User: How does this antibody Fv sit on its target, an ArsR family transcriptional regulator from the TACK group?

Target: MEVEKVASALNSELRREILKVLAGEPETALGVLNKLKERGIKVRYRETVYRALEKLVEANLVEKFYKRGRGICYGLLVNHILLRIDEEKISIEGKKRIHSRSPVR

Starting design: VH: EVQLVQSGAEVKKPGSSVKVSCKASGYTFTDYDMHWVRQAPGQGLEWIGYIDPEEGDTKYAQKFQGRVTLTSDKSTSTAYMELSSLRSEDTAVYYCARFDSRRINFDVWGQGTTVTVSS VL: DIQMTQSPSSLSASVGDRVTITCRASEHVYSVVSWYQQKPGKVPKLLIYNANKLQEGVPSRFSGSGSGTDFTLTISSLQPEDVATYYCQHFYREPFTFGQGTRLEIK

Here is the predicted structure of the unmutated complex.
Amino acid sequence: MEVEKVASALNSELRREILKVLAGEPETALGVLNKLKERGIKVRYRETVYRALEKLVEANLVEKFYKRGRGICYGLLVNHILLRIDEEKISIEGKKRIHSRSPVR
Amino acid sequence: EVQLVQSGAEVKKPGSSVKVSCKASGYTFTDYDMHWVRQAPGQGLEWIGYIDPEEGDTKYAQKFQGRVTLTSDKSTSTAYMELSSLRSEDTAVYYCARFDSRRINFDVWGQGTTVTVSS
Amino acid sequence: DIQMTQSPSSLSASVGDRVTITCRASEHVYSVVSWYQQKPGKVPKLLIYNANKLQEGVPSRFSGSGSGTDFTLTISSLQPEDVATYYCQHFYREPFTFGQGTRLEIK
Repeated sequence: MEVEKVASALNSELRREILKVLAGEPETALGVLNKLKERGIKVRYRETVYRALEKLVEANLVEKFYKRGRGICYGLLVNHILLRIDEEKISIEGKKRIHSRSPVR
Repeated sequence: EVQLVQSGAEVKKPGSSVKVSCKASGYTFTDYDMHWVRQAPGQGLEWIGYIDPEEGDTKYAQKFQGRVTLTSDKSTSTAYMELSSLRSEDTAVYYCARFDSRRINFDVWGQGTTVTVSS
Repeated sequence: DIQMTQSPSSLSASVGDRVTITCRASEHVYSVVSWYQQKPGKVPKLLIYNANKLQEGVPSRFSGSGSGTDFTLTISSLQPEDVATYYCQHFYREPFTFGQGTRLEIK
């Protein structure tokens, strides 16, 4: 994962809210739009949600796939992020942990 | 190595049927939809339809609805395309192609089967 | 059905030239577009997927761009082995239609 892309992707209220929607289940861009509206998030257009989703894909936080009967869907690729800081570099690693009883974060 | 190997060339008369096979190897056959595409001589690529080899679900382009039947056999990892009521304009190379639903592309193609329809 | 229209239908260029081929979708297909290369007598080969992702084993002189309805395949420095017909294809919804093709030749 690239630190700059992850940092840029997370530096948006809209994209953070989208990640929370996707934490429940994979969704189409329209499904995400509808769930954001249900949660009181101000967004009018599917195109706005689509562009936000694509930025999350570029950061390797979200994956895109085709599902018959639904079309293009988005799902979380990771739900845990580890940031390492040392004298030579900063690095980032993502993992997907399902239903942990001992939260890490 | 992922491969799709198709049956050999066919010469058919108008009004008859052809059945082309596509044998998959090197991957789990039922994990990927199989699509069929054709190319008439000197022409572009034309999407025909797909089959889900796990559940048997199919979808066909409207142009082929009623004339094409896609089937598969899990035990031999083989997909089949049957085209009936053949006409001279069905002369083409017929390809099978594997659909990668995660990358959203046709990543592996069969070598093609030439079907010639002539009287 | 979504129609994919390529431009130009054919072109000739010299070795080393920058070559650009365009593809327009009749409806918004977001970024789910692939580009294929088909050399004479050969099967199509995937070059680019999701508009701008380079397939494994494809030379880096190939690149793709675009979103929505307008897409571009670029060859940064044309090589003799790039003589082929190039096709775009969308995957937004079935049928997954192809562009009509662009035939590329060396002058």

Reply: All structures and binding effects here are computed estimates that experiments would have to confirm. Numbering is sequential along each chain; binder residues carry VH or VL, and all others are the target's.

VH Asp33, VH Tyr50 and VH Asp52 surround Arg68 in a target loop. VH Phe99, VH Ser101, VL Glu94 and VL Phe96 meet Tyr66 on a strand, while VH Ile104 lies against Lys64, Phe65 and Ile72. CDR-L1 reaches Glu47 and Tyr50 on a target helix.

User: What happens in the first candidate, VH S101E with VL Y30E?

Reply: It brings a predicted gain and becomes the baseline. In CDR-H3, VH Glu101 keeps serine's backbone hydrogen bond to Tyr66 but packs against Val104 instead. In CDR-L1, VL Glu30 still rests on target Tyr50 and adds a hydrogen bond to Tyr74, despite the like-charged Glu54 nearby. Other contacts shift, and VL Lys53 loses its salt bridge to Glu58. Neither edit can be credited alone.

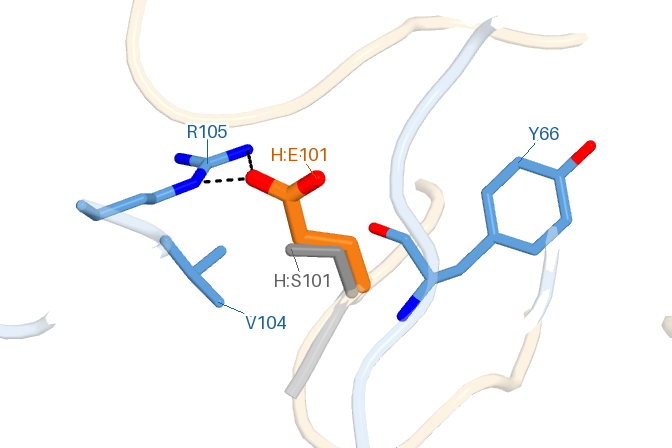
VH S101E, with the old side chain gray, the new one orange, and target Tyr66, Val104 and Arg105 blue. Dashes in these pictures mark polar contacts in a single prediction; the discussion ignores those that don't recur across predictions.

User: What about VL E30W with VL E94I?

Reply: A large predicted loss follows. The glutamates hydrogen-bond to Tyr74 and Tyr66, respectively, and hydrophobic replacements may forfeit those bonds. This candidate cannot be placed reliably on the target, so its new contacts are unknown.

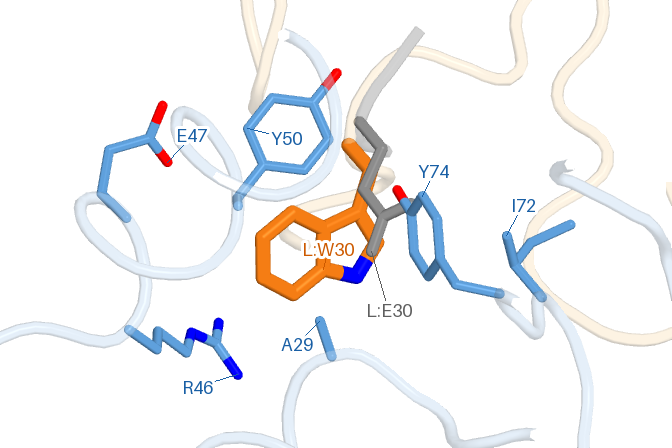
VL E30W beside target Arg46, Tyr50 and Tyr74.

User: And VH D33N with VL V32I?

Reply: The predicted loss is again large, with no dependable pose. In the baseline, VH Asp33 in CDR-H1 forms a salt bridge with Arg68, and VL Val32 touches Ile72. Removing the charge or crowding that contact with an extra carbon could be responsible.

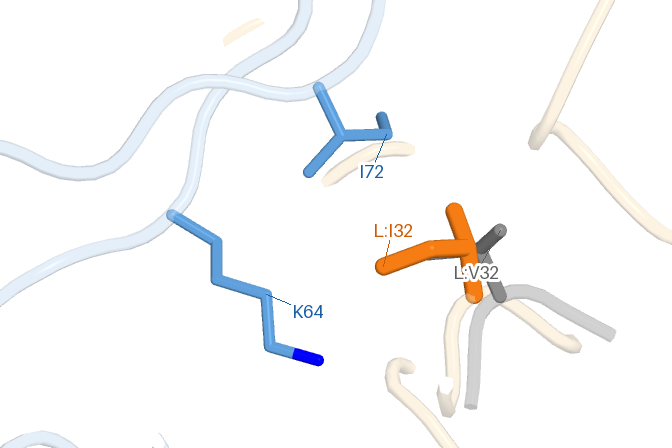
VL V32I near target Lys64 and Ile72.

User: How do VH D52Q and VH N105I fare?

Reply: They yield a predicted gain, and both join the baseline. In CDR-H2, VH Gln52 gives up aspartate's salt bridge but stays against Arg68, which now pairs with VH Glu101. VL Asn50 also gains a hydrogen bond to Lys64. VH position 105 has no stable target contact before or after, so any contribution is probably indirect, perhaps through the shape of CDR-H3.

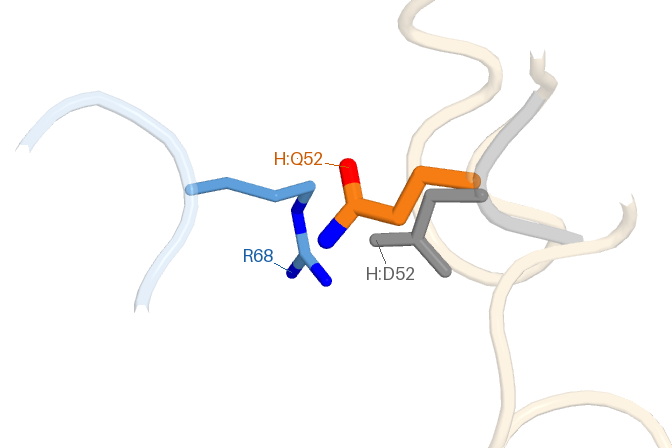
VH D52Q next to target Arg68.

User: What does VL N50D do?

Reply: This edit is a predicted gain and is carried forward. In CDR-L2, the hydrogen bond to Lys64 becomes a salt bridge, and elsewhere VL Glu30 gains one with Arg46. Aspartate is nearly the same size as asparagine, so the benefit likely comes from placing a negative charge beside the lysine.

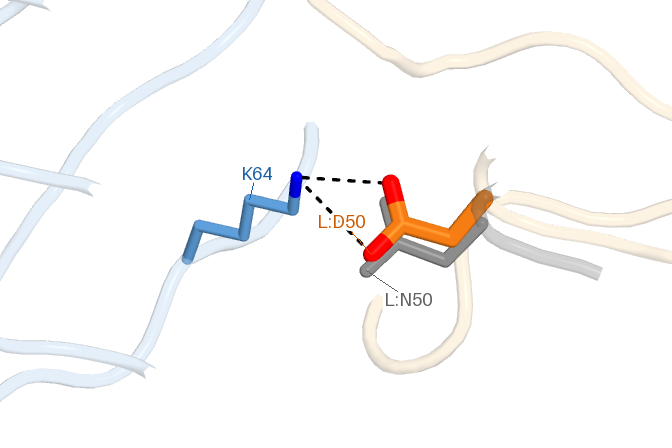
VL N50D facing target Lys64.

User: How about VL E94Y?

Reply: The result is a predicted loss. In CDR-L3, VL Glu94 both packs against Tyr66 and hydrogen-bonds to it, whereas tyrosine keeps only the packing. An aromatic ring apparently does not make up for the polar bond.

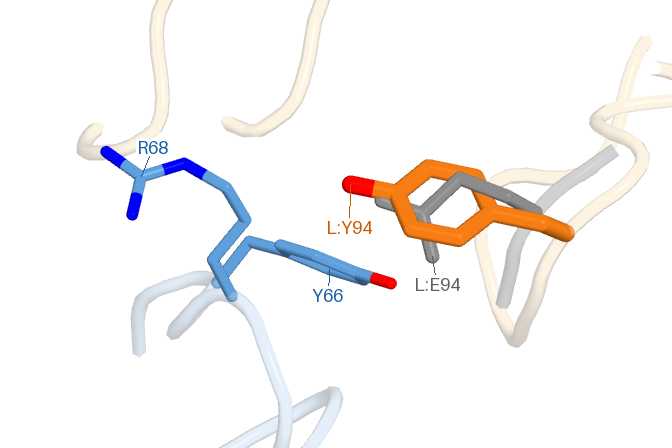
VL E94Y with target Tyr66 and Arg68.

User: What comes of VH E101W with VL H28Q?

Reply: Together they give a predicted loss. VH Trp101 retains the backbone bond to Tyr66 and reaches Phe65, but sacrifices the Arg68 salt bridge. VL Gln28 keeps a hydrogen bond to Glu47 while losing histidine's bond to Arg46 and its packing against the helix. Either change could account for the result.

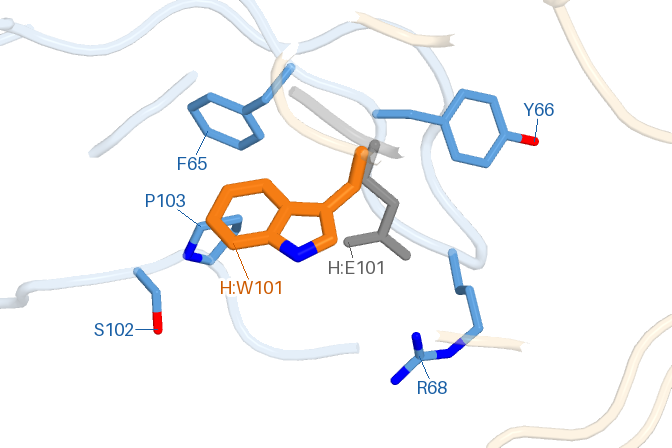
VH E101W among target Phe65, Tyr66 and Arg68.

User: And VL D50N with VL F91L?

Reply: This candidate shows a predicted loss. The Lys64 salt bridge reverts to a hydrogen bond, while VL position 91 only grazes Tyr66 and Ile72 with either side chain. Given the earlier single edit at VL position 50, the missing charge is the likelier cause.

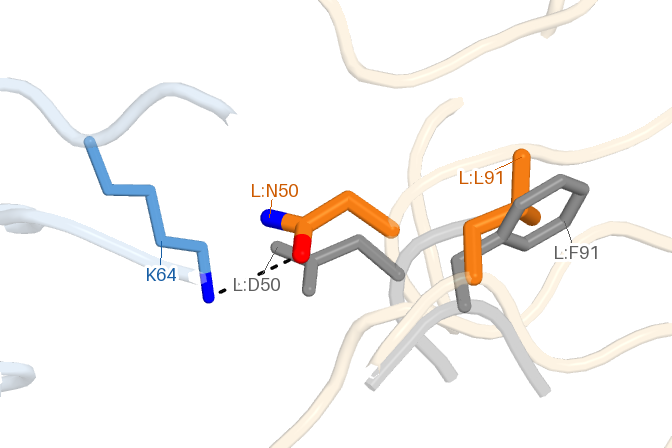
VL D50N and VL F91L, shown with target Lys64.

User: What about VL E30F with VL S31I?

Reply: A loss is predicted. VL Phe30 stays on target Tyr50 but lacks glutamate's links to Arg46 and Tyr74. VL Ile31 trades serine's hydrogen bonds with target Tyr50 and Lys64 for contact with Glu54. Nonpolar side chains seem poorly suited to this polar patch.

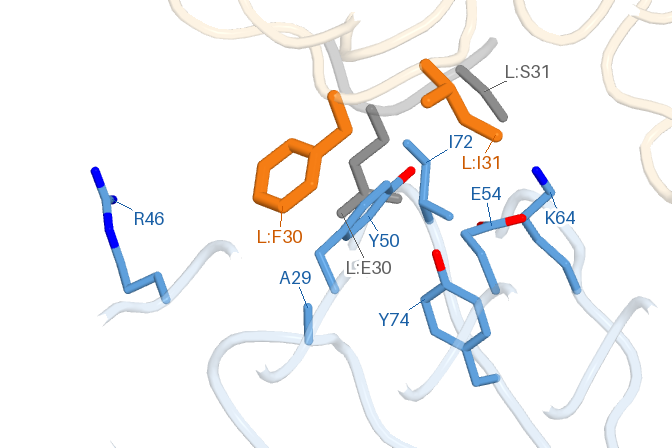
VL E30F and VL S31I amid target Arg46, Tyr50, Glu54 and Lys64.

User: And VL E30R with VL S31L, at the same positions?

Reply: Here the predicted loss is large. VL Arg30 finds a salt bridge with Glu47 but gives up Arg46 and Tyr74, and VL Leu31 leans on Glu54 without serine's hydrogen bonds. VL His28 also loses its Glu47 bond and its packing on target Tyr50. One new ion pair apparently cannot replace that network.

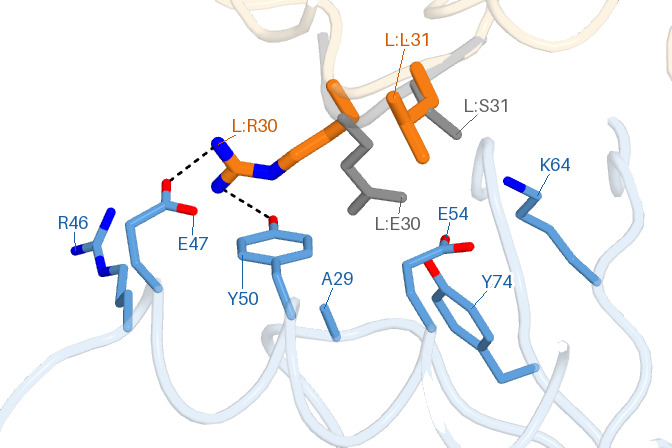
VL E30R and VL S31L near target Arg46, Glu47, Tyr50 and Glu54.

User: How does VL Y92S with VL E94Y turn out?

Reply: It produces a large predicted loss. VL Tyr94 again lacks the Tyr66 hydrogen bond, and shrinking VL Tyr92 removes glancing contacts with Arg46 and Gly71, though VL Val32 gains contact with Lys64. Since VL E94Y alone costs less, VL Tyr92 appears to matter more than its contacts suggest, perhaps by supporting CDR-L3.

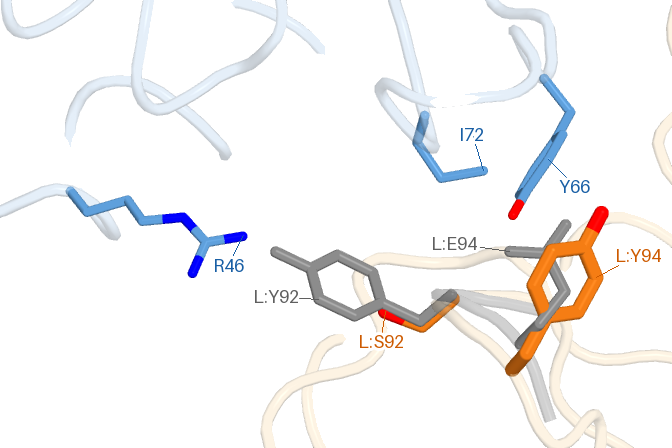
VL Y92S and VL E94Y with target Arg46, Tyr66 and Ile72.

User: What happens with VH F99I and VL S31I?

Reply: The pair brings a large predicted loss, and its placement is uncertain. It removes the VH ring that lies against Tyr66 and the VL serine that bonds to target Tyr50 and Lys64. Their shares cannot be separated.

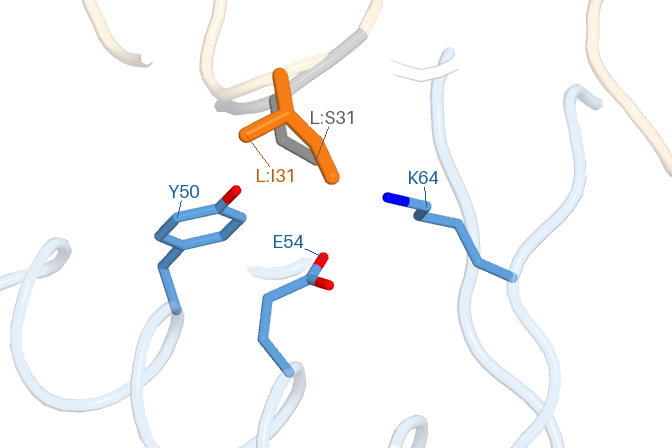
VL S31I beside target Tyr50, Glu54 and Lys64.

User: And VH Y50P with VH E101D?

Reply: Predicted binding is about level, so the baseline stays. VH Pro50 contacts Arg68 as tyrosine does. The shorter VH Asp101 keeps the backbone bond to Tyr66 but loses the Arg68 salt bridge. Arg68 instead pairs with VL Glu94 and gains a hydrogen bond with VH Asp57, which may compensate.

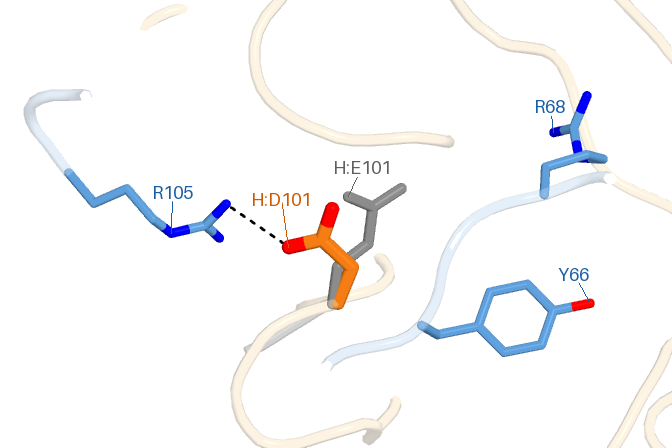
VH E101D near target Tyr66, Arg68 and Arg105.

User: What does VL D50W do?

Reply: It leads to a predicted loss. Tryptophan lies against Lys64 but cannot pair with its charge, and the bridge from VL Glu30 to Arg46 also disappears. With aspartate ahead of both asparagine and tryptophan, charge seems more useful here than bulk.

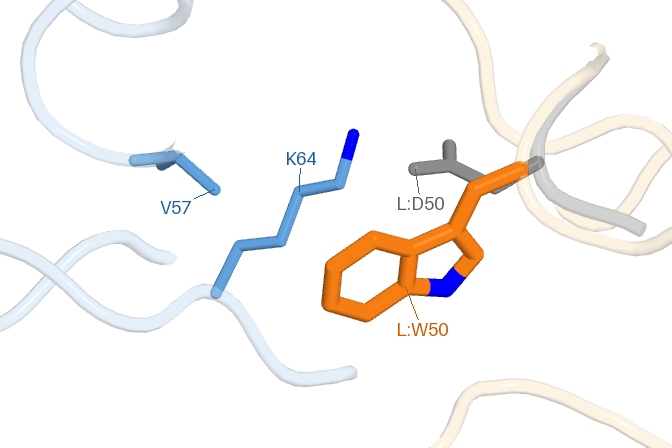
VL D50W with target Val57 and Lys64.

User: How about VL F96Y?

Reply: That edit causes a large predicted loss. VL Phe96 in CDR-L3 packs against Tyr66, while the tyrosine version has no trustworthy pose. The only addition is a hydroxyl, which may lack room or a hydrogen-bond partner.

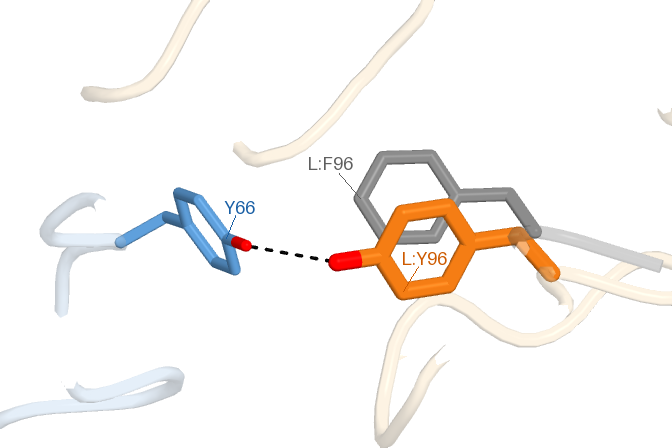
VL F96Y next to target Tyr66.

User: And VL R93N?

Reply: The prediction is essentially unchanged, and the edit is not kept. Both arginine and asparagine merely brush Tyr66, so this CDR-L3 side chain probably contributes little to the interface.

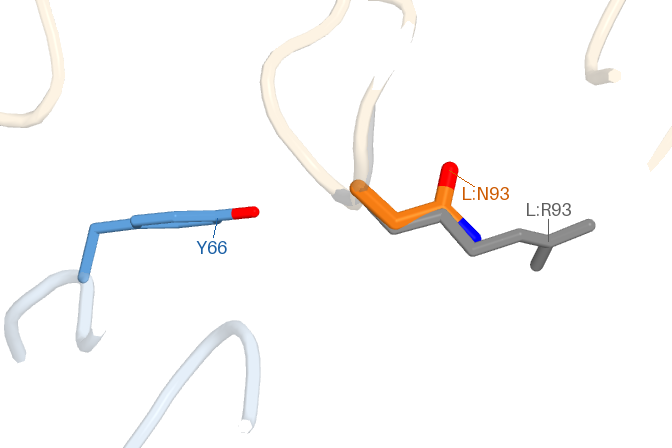
VL R93N beside target Tyr66.

User: What comes of VL S31R with VL F96I?

Reply: A large loss is predicted. VL Arg31 forms salt bridges with Glu54 and Glu58 in place of serine's hydrogen bonds, VL Ile96 loses phenylalanine's steady contact with Tyr66, and VL His28 loses its bond to Glu47. The new charge pairs apparently fail to offset these changes.

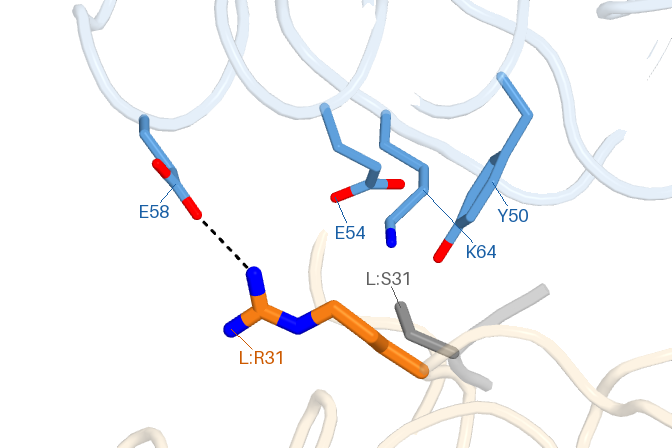
VL S31R among target Tyr50, Glu54, Glu58 and Lys64.

User: And VH Y50I with VL Y92R?

Reply: They amount to a predicted loss. VH Ile50 hardly reaches Arg68, against which tyrosine packs. VL Arg92 replaces a lightly touching ring with a positive charge near Arg46. Poorer packing and repulsion are both plausible causes.

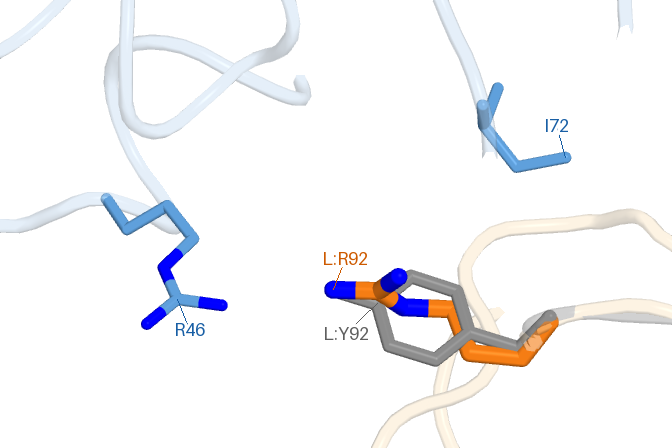
VL Y92R near target Arg46 and Ile72.

User: Which design is best overall?

Reply: It is the baseline carrying VH D52Q, VH S101E, VH N105I, VL Y30E and VL N50D, a large predicted gain over the start with a confidently modelled interface.

Final design: VH: EVQLVQSGAEVKKPGSSVKVSCKASGYTFTDYDMHWVRQAPGQGLEWIGYIQPEEGDTKYAQKFQGRVTLTSDKSTSTAYMELSSLRSEDTAVYYCARFDERRIIFDVWGQGTTVTVSS VL: DIQMTQSPSSLSASVGDRVTITCRASEHVESVVSWYQQKPGKVPKLLIYDANKLQEGVPSRFSGSGSGTDFTLTISSLQPEDVATYYCQHFYREPFTFGQGTRLEIK

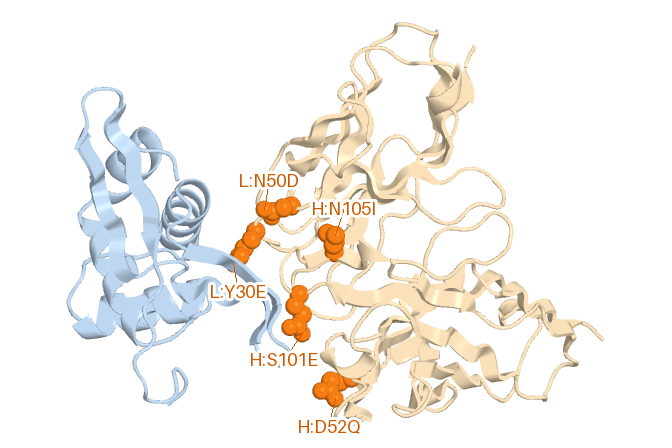
The whole final complex, with the target pale blue, the binder pale orange and side chains that differ from the start as orange spheres.

User: What does this target want from a binder?

Reply: The predictions favor acidic side chains facing its basic ones: VL Asp50 at Lys64, VL Glu30 at Arg46, and VH Asp33 and VH Glu101 at Arg68. Of these, only VL Asp50 is supported by single edits, and Arg68 seems able to change partners.

Around Tyr66, they favor the rings of VL Phe96 and VH Phe99, a hydrogen bond from VL Glu94 and a backbone bond from VH position 101, with hydrophobic VH Ile104 and VL Val32 covering Ile72. Along the helix, they favor polar VL His28 and small VL Ser31, though that evidence comes from paired edits.

They argue against bulky hydrophobic or positive replacements at VL positions 30 and 31, replacing VL Tyr92, removing the acids at VL positions 50 and 94, and adding even a hydroxyl to VL Phe96.